# Fitting a helical minibinder to GrpE

Our target is bacterial GrpE, the nucleotide exchange factor of the chaperone DnaK. Every structure and binding verdict here comes from prediction, with nothing measured.

Target sequence: MSKKDQKKDPIQESPAEHAQAQPSAEPDCTPEAETAPDPLVEELEALKNELAEKESKYLRLAAEYDNFRKRSQKEKESAYADAKTDAVSAFLPVYDNLERALKQETCDEAYAKGVEMTMTGLKEIMTRLGIEEIPALGQPFDPSLHNAVMHVEDESAEENTVVEVFQAGFRLGEKVIRFAMVKVAN

Starting binder: MSKKEKKRLIRRIKFAVDIAFIAILIFLLMQADESKDPDSQEKFAKKVKEIIKDYKEIMEELDELEKEVS

Structure prediction before any mutation:
């Protein structure tokens, strides 16, 4: 198997390129011919400058695209987080309705059992999703977690203690979705 | 159907809509939490907006019907 047979392409590295670099060395020319640039050398320099200019343009466009891509990704991440918050906020009133239905007396035991089972399942799924009820009843009032809508004097409770919860509060991780609405002792 | 019976029916429909609303949102949340795909996250955000809008419109219509029966 001949190793040369694969080299049918013209490996004509340009002797002309090398030869054109040499003609400027001919001594019979006038001394001031050295100030006249070789047309091929000028064309090579122009092409090199054009290549450098295009490369700079591509690098600038690549940086602009990367900045746009990073901004677009951050906007998508923010929209996703907002949508999760919106979804949780939207179904919390239904949670309140279920909680209210659990407190109502009814003669329909099958209905009452169904509401109870639905609430239990909902709470389990909320926990899996990272949605946690804000502790309130019997806790010290914390304005970062609780919204005090009523104050009472209660000598049996410590000062600034939550004595009643009107509406449960919830958080998703560190983000408070809804403050607990509470009654606070003096 | 009496006004009392109509009012009771509307309240049962509202409860069923509430349950469906929770179920749909929870399914979307669980699906989005399991997926890390950016296309799924964008789809989730769009669907959440649509579901919340539809729910509010349905409940507003049911509230108006209940008010007319009272």
């Amino acid at each position: 198997m001949s190793k040369k047979d694969q080299k049918k392409d013209p490996i004509q590295e340009s002797p002309a390129e090398h030869a054109q670099a040499q003609p400027s060395a001919e001594p019979d020319c006038t001394p001031e011919a050295e100030t006249a640039p070789d047309p091929l050398v000028e064309e090579l320099e122009a092409l090199k400058n054009e290549l450098a200019e295009k490369e700079s343009k591509y690098l600038r466009l690549a940086a602009e695209y990367d900045n746009f891509r990073k901004r677009s990704q951050k906007e998508k991440e923010s929209a996703y987080a907002d949508a999760k918050t919106d979804a949780v906020s939207a179904f919390l009133p239904v949670y309140d309705n279920l909680e209210r239905a659990l407190k109502q007396e009814t003669c329909d035991e099958a209905y009452a059992k169904g509401v109870e089972m639905t609430m239990t399942g909902l709470k389990e799924i909320m926990t899996r999703l990272g949605i946690e009820e804000i502790p309130a009843l019997g806790q010290p009032f914390d304005p970062s977690l609780h919204n005090a809508v009523m104050h009472v004097e209660d000598e049996s409770a410590e000062e600034n203690t939550v004595v009643e919860v009107f509406q449960a509060g919830f958080r998703l991780g560190e983000k408070v979705i809804r403050f607990a609405m509470v009654k606070v002792a003096n | 159907m009496s006004k009392k019976e109509k009012k009771r029916l509307i309240r049962r429909i509202k409860f069923a809509v509430d349950i469906a609303f929770i179920a749909i949102l929870i399914f979307l949340l669980m699906q989005a939490d399991e997926s890390k795909d950016p296309d799924s996250q964008e789809k989730f955000a769009k669907k959440v907006k649509e579901i919340i809008k539809d729910y509010k419109e349905i409940m507003e219509e049911l509230d108006e019907l209940e008010k007319e029966v009272s």

The binder has 70 residues, and every residue we name above that number belongs to GrpE. Binder helix 1 lays Phe21, Ile22, Leu25, Ile26 and Leu29 across a hydrophobic patch that includes target Ala87, Phe91, Val94, Ile125 and Leu129. At one end, Asp18 hydrogen-bonds to Asn97; at the other, Asp33 forms a salt bridge with Lys84. Binder helix 2 follows the target from Tyr80 to Ala90, using Gln41, Phe44, Val48 and Ile52. This design is our first lead.

## Along the target helix, from Tyr80 to Leu98

Problem: Is Gln31→Lys/Gln41→Leu/Tyr55→Leu predicted to make the binder less effective?

Solution: Yes, far less effective. In the current lead, Gln41 rests on target Tyr80, Tyr55 grazes Val94, and Gln31 has no consistent partner. The edited binder cannot be placed reliably, so no contacts tell us which edit matters.

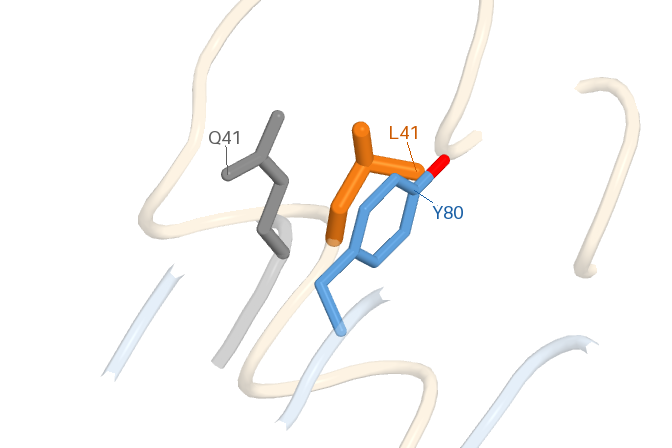
Gln41→Leu is overlaid on the earlier pose beside target Tyr80, with the old side chain gray, the new one orange and the target blue. The close-ups each come from a single predicted structure, whose polar contacts are dashed; only those that persist from model to model count as bonds in the text.

Problem: Good or bad for predicted binding: Ile19→Leu/Gln41→Leu?

Solution: Bad. Ile19 only brushes target Leu98 and Thr118, and leucine changes its branching; at 41, leucine removes a polar amide beside Tyr80. No trustworthy complex emerges, leaving the cause open.

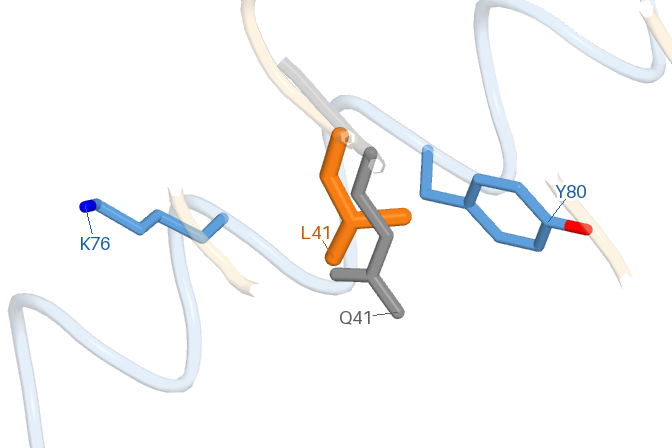
Gln41→Leu is shown with target Lys76 and Tyr80.

Problem: In what direction, if any, would Leu29→Phe/Phe44→Arg move modelled binding?

Solution: Sharply downward. Leu29 sits among target Lys84, Ala87 and Leu129, while Phe44 covers Tyr80, Ala83 and Lys84. The new design finds no convincing position. A ring at 29 may fit poorly, or a positive charge at 44 may be unwelcome near Lys84.

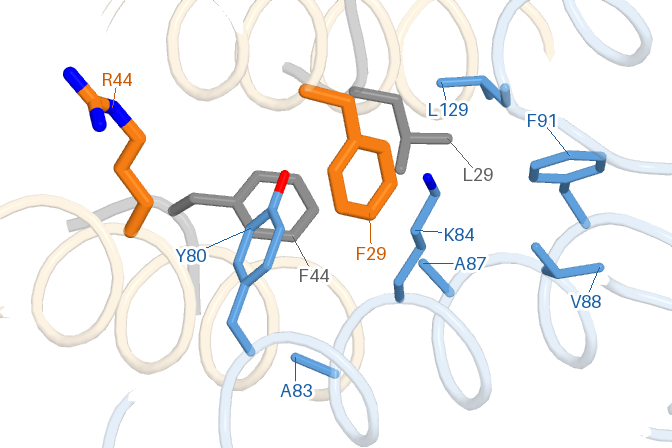
Leu29→Phe/Phe44→Arg appears among target Tyr80, Ala83, Lys84, Ala87 and Leu129.

Problem: Does Asp18→Ala/Asp33→Ser give better predicted affinity than the current lead?

Solution: No, much poorer affinity, with no dependable placement. Alanine's side chain cannot hydrogen-bond to target Asn97, and serine cannot form the salt bridge with Lys84. Giving up both polar contacts at once plausibly leaves helix 1 poorly anchored.

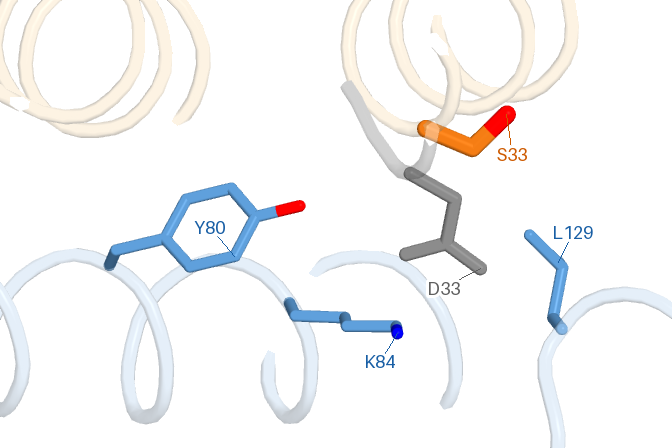
Asp33→Ser is drawn near target Tyr80, Lys84 and Leu129.

Problem: Should we expect Ile19→Leu/Val48→Ile to make the binder less effective?

Solution: No, it is predicted to be far more effective, and it becomes the current lead. Leu19 still skims target Leu98, and Ile48 rests on Ala87 as valine did. Elsewhere, Ile26 gains Leu122, Met30 gains Ile125, and the backbone hydrogen bond to Tyr80 passes from Ala32 to Leu29, while Phe44 leaves Tyr80 and Ala83. These small changes in hydrophobic shape may reseat the helices, though neither is tested alone.

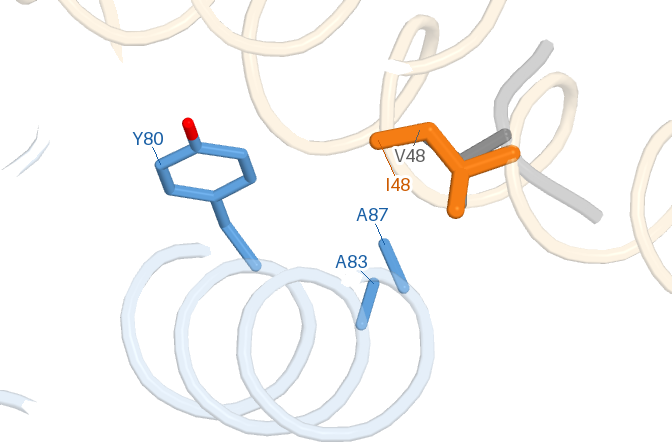
Val48→Ile faces target Tyr80, Ala83 and Ala87.

Problem: Good or bad for computed binding: Asp18→Gln/Ala32→Gly/Gln41→Leu?

Solution: Good, and all three edits carry forward. Gln18 keeps target Val94 but loses the bond to Asn97, and Gly32 hardly meets Tyr80. Leu41 lies against Glu77 as well as Tyr80. Phe44 regains Tyr80 and Ala45 reaches Ala79, although helix 1 sheds some packing. Removing the methyl at 32 may let helix 2 settle around Tyr80. Notice that Leu41 appeared in two losing designs: an edit cannot be judged apart from its companions.

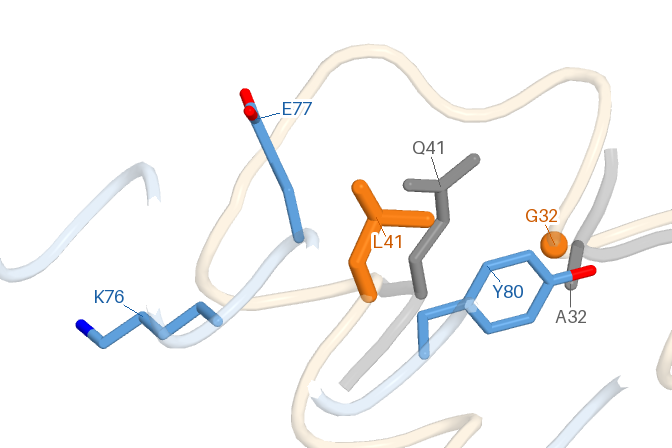
Gln41→Leu/Ala32→Gly is shown around target Lys76, Glu77 and Tyr80.

## Around target Asp86, Ala90 and Phe91

Problem: Which way, if at all, would Ile22→Leu/Leu28→Tyr move predicted binding?

Solution: It stays about level, so we keep the current lead. Leu22 holds target Phe91 and trades Val94 for Leu122, apparently an even exchange of hydrophobic partners. Tyr28, like leucine, merely grazes Tyr80.

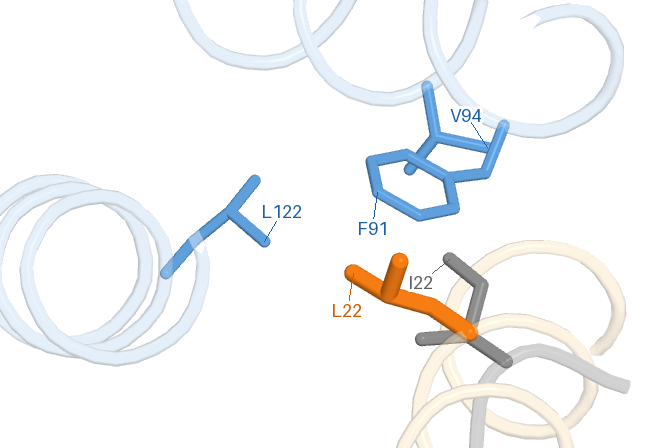
Ile22→Leu sits beside target Phe91, Val94 and Leu122.

Problem: Does Asp39→Ala/Ile52→Phe improve on the current lead's computed affinity?

Solution: No, it is poorer. Ala39 forfeits a salt bridge with target Lys76. Phe52 meets the same Asp86, Ala87 and Ala90 as isoleucine, while helix 1 shuffles its contacts and loses packing against Val94. Either the missing charge pair or the bulkier ring could be responsible.

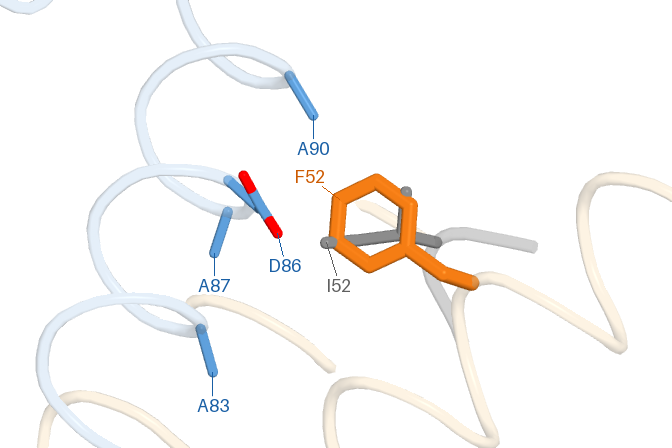
Ile52→Phe is drawn with target Ala83, Asp86, Ala87 and Ala90.

Problem: Does Leu28→Ile/Phe44→Arg/Ile52→Val render the modelled binder less effective?

Solution: Yes, by a wide margin. The shorter Val52 keeps target Ala87 but loses Asp86 and Ala90. Arg44 still lies on Tyr80, Ile28 loses its faint touch there, and Asp33 loses its hydrogen bonds to that tyrosine. A new salt bridge from Glu42 to Lys76 apparently cannot make up the difference.

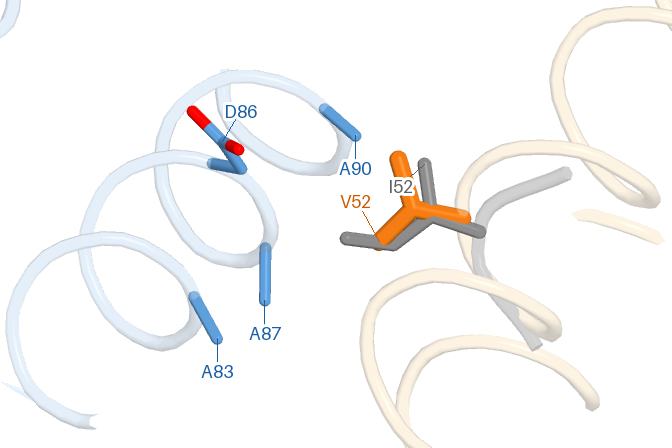
Ile52→Val is drawn with target Ala83, Asp86, Ala87 and Ala90.

## Between target Lys84 and Leu129

Problem: Good or bad for expected binding: Ile26→Leu/Leu29→Tyr/Lys49→Phe?

Solution: Very bad, with no credible bound arrangement. In the current lead, Ile26 meets target Ile125, Leu29 nestles among Tyr80, Lys84 and Leu129, and Lys49 pairs with Asp86. Phenylalanine cannot keep that salt bridge, and tyrosine may crowd the space at 29, but we cannot apportion the loss.

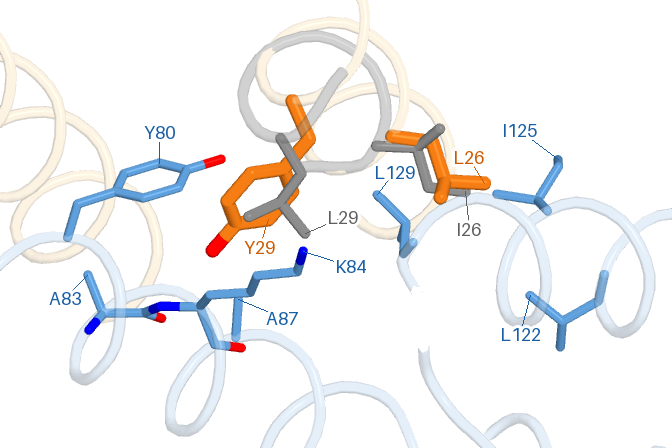
Leu29→Tyr/Ile26→Leu is overlaid on the earlier pose near target Tyr80, Lys84, Ile125 and Leu129.

Problem: In what direction, if any, would Leu29→Phe/Glu42→Gln move computed binding?

Solution: Downward. Phe29 keeps the backbone bond to target Tyr80 and still contacts Lys84 and Leu129, but its packing shifts from Tyr80 to Ala87, and Met30 loses Arg128. Gln42 stays against Lys76, now without a complementary charge. Three losing designs suggest that leucine suits 29 better than a ring, although each includes other edits.

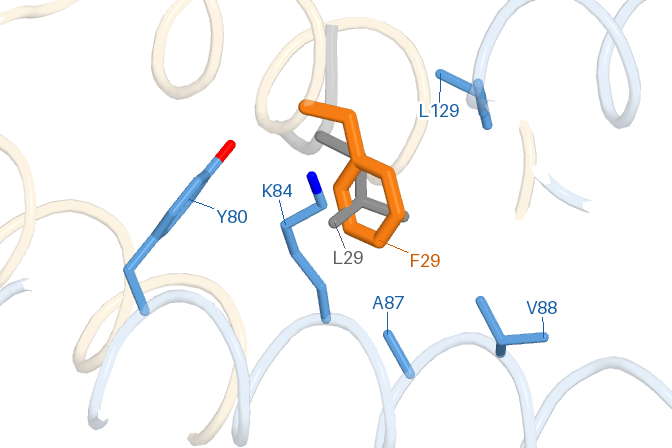
Leu29→Phe lies among target Tyr80, Lys84, Ala87 and Leu129.

## Where helix 2 meets the target

Problem: Does Pro38→Trp/Leu41→Asp give better predicted affinity than the current lead?

Solution: No, far poorer affinity. Pro38 fits against target Gln73 and Lys76, and Leu41 against Glu77 and Tyr80. With the new design's position uncertain, we can only infer that aspartate is repelled by Glu77, or that bulky tryptophan disturbs the start of helix 2.

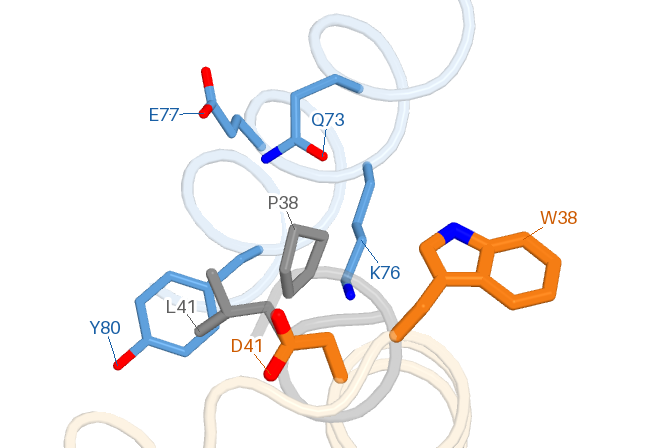
Pro38→Trp/Leu41→Asp faces target Gln73, Lys76, Glu77 and Tyr80.

Problem: Is Phe27→Tyr/Lys49→Arg predicted to make the binder less effective?

Solution: No, about equally effective, and the current lead stays. Neither ring at 27 engages the target consistently. Arg49 reproduces lysine's contact with Ala83 and its salt bridge with Asp86, suggesting that either long, positive side chain serves.

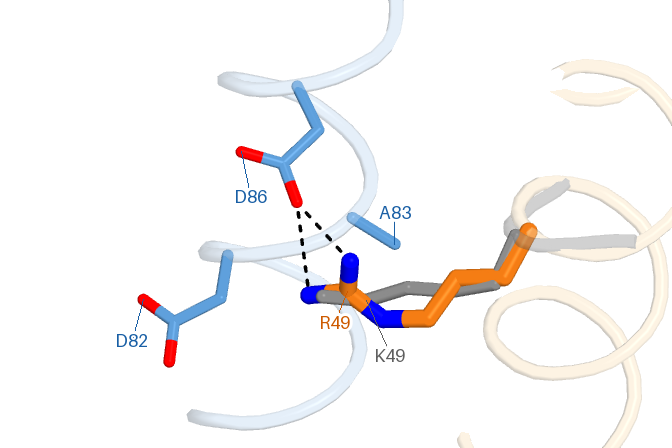
Lys49→Arg appears beside target Asp82, Ala83 and Asp86.

Problem: Good or bad for modelled binding: Ile26→Ala/Ile48→Val?

Solution: Very bad; the binder no longer settles reliably on GrpE. In the current lead, Ile26 rests on target Ile125 and Ile48 on Ala83. Both edits remove hydrophobic bulk, probably loosening both helices. Valine at 48 did allow a bound structure in the starting design, so it need not be the whole explanation.

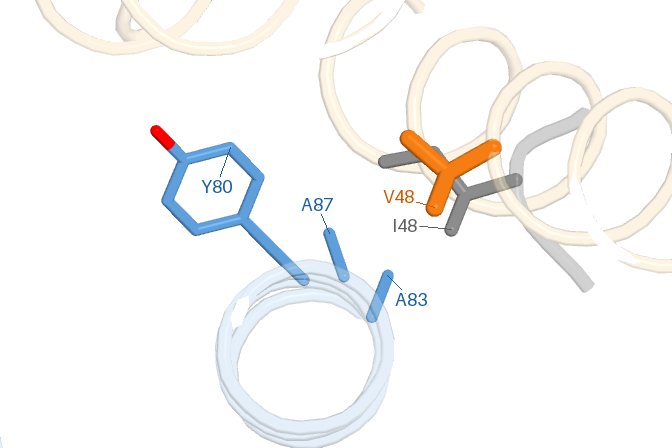
Ile48→Val faces target Tyr80, Ala83 and Ala87.

Problem: Which way, if at all, would Leu41→Val/Ala45→Gly move predicted binding?

Solution: Steeply downward, leaving no well-defined complex. Leu41 and Ala45 both press on target Tyr80, and also meet Glu77 and Ala79, respectively. Valine has less reach, glycine has no side chain, and both favor helices less, so packing and helix stability may suffer together.

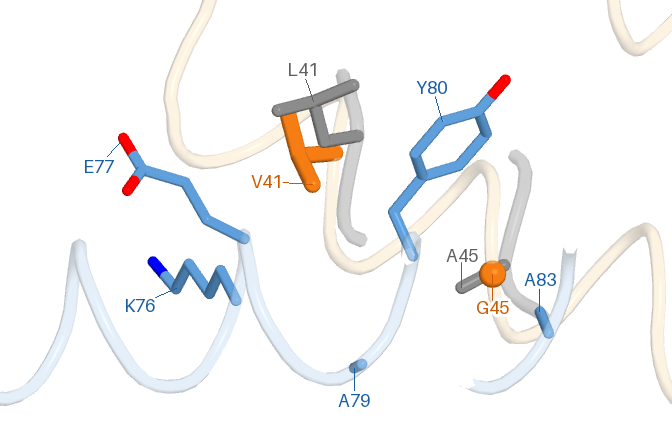
Leu41→Val/Ala45→Gly is overlaid on the earlier pose near target Glu77, Ala79 and Tyr80.

Problem: Does Ile48→Phe/Ile52→Met improve on the current lead's expected affinity?

Solution: No, it is far poorer. The two isoleucines cover target Ala83, Asp86, Ala87 and Ala90. An alanine-rich face lets helices approach closely, and larger or longer side chains might hold them apart, but there is no reliable structure to confirm this.

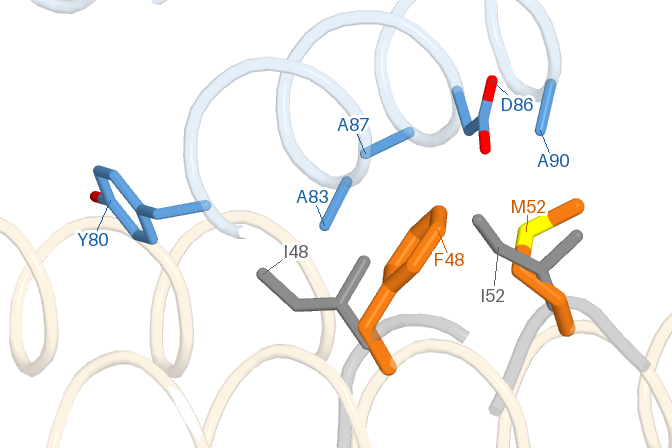
Ile48→Phe/Ile52→Met is shown along target Ala83, Asp86, Ala87 and Ala90.

## Where helix 1 meets the target

Problem: Does Ile22→Ala/Met30→Leu render the modelled binder less effective?

Solution: No, more effective, and this becomes the current lead. Ala22 keeps target Phe91 and releases Val94; Leu30 keeps Leu129 and releases Arg128. Phe21 loses its packing, but Phe15 reaches Asn97, Gln18 hydrogen-bonds to it, and Ile26 gains Phe91. Perhaps shorter side chains let helix 1 lie more favorably, though the two edits' contributions remain inseparable.

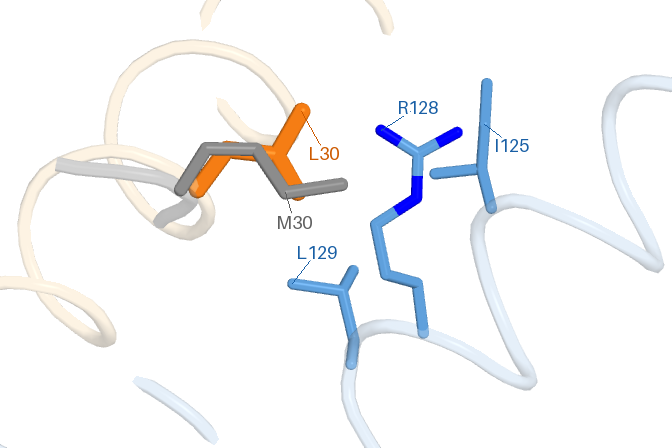
Met30→Leu sits near target Ile125, Arg128 and Leu129.

Problem: Good or bad for predicted binding: Ala22→Ile/Asp33→Lys?

Solution: Very bad. Lys33 hydrogen-bonds to the backbone of target Arg128, but the bonds to Tyr80 and the salt bridge with Lys84 disappear. Ile22 regains Val94, while the Asn97 contacts and Ile26's hold on Phe91 are lost. Reversing the charge beside Lys84 is a likely cost, possibly compounded by the restored bulk at 22.

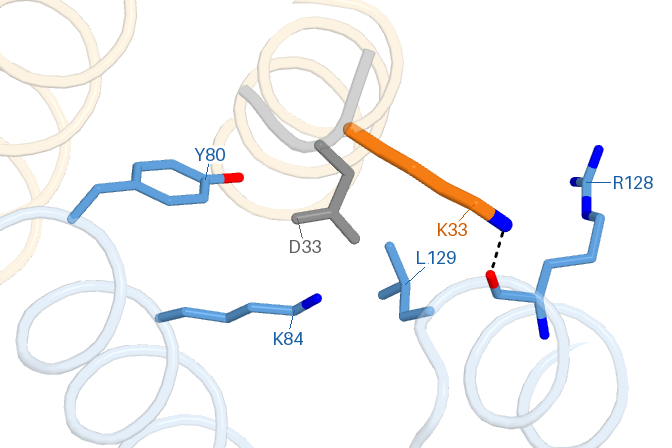
Asp33→Lys is drawn with target Tyr80, Lys84, Arg128 and Leu129.

## The whole interface

The best design carries Asp18→Gln/Ile19→Leu/Ile22→Ala/Met30→Leu/Ala32→Gly/Gln41→Leu/Val48→Ile. It is predicted to bind far better than the start, with a confidently modelled interface.

Final binder: MSKKEKKRLIRRIKFAVQLAFAAILIFLLLQGDESKDPDSLEKFAKKIKEIIKDYKEIMEELDELEKEVS

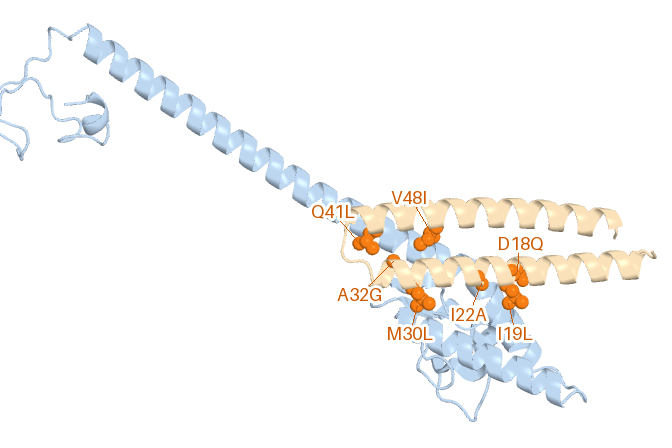
The final complex shows GrpE in pale blue and the binder in pale orange, with side chains that differ from the start as orange spheres.

So what does GrpE want? Because the edits came in groups, these preferences are inferences.

On binder helix 1, the predictions favor aliphatic side chains: a small Ala22 against target Phe91, Ile26 across Phe91 and Ile125, and Leu29 and Leu30 at Leu129. Polar contacts flank this patch, with Gln18 bonding to Asn97 and a negative Asp33 engaging Tyr80 and Lys84.

On helix 2, they favor Leu41, Phe44 and Ala45 around target Tyr80, and isoleucines at 48 and 52 against the alanine-rich face. They also favor keeping a compact Pro38, an acidic residue at 39 for Lys76, and lysine or arginine at 49 near Asp86.

The predictions disfavor designs with aromatic rings at 29, 48 or 52, positive charge at 33 or 44, or negative charge at 41. They also discourage trimming 26, 41, 45, 48 or 52. Fit appears to matter more than bulk, so after any edit, check what changes along both helices.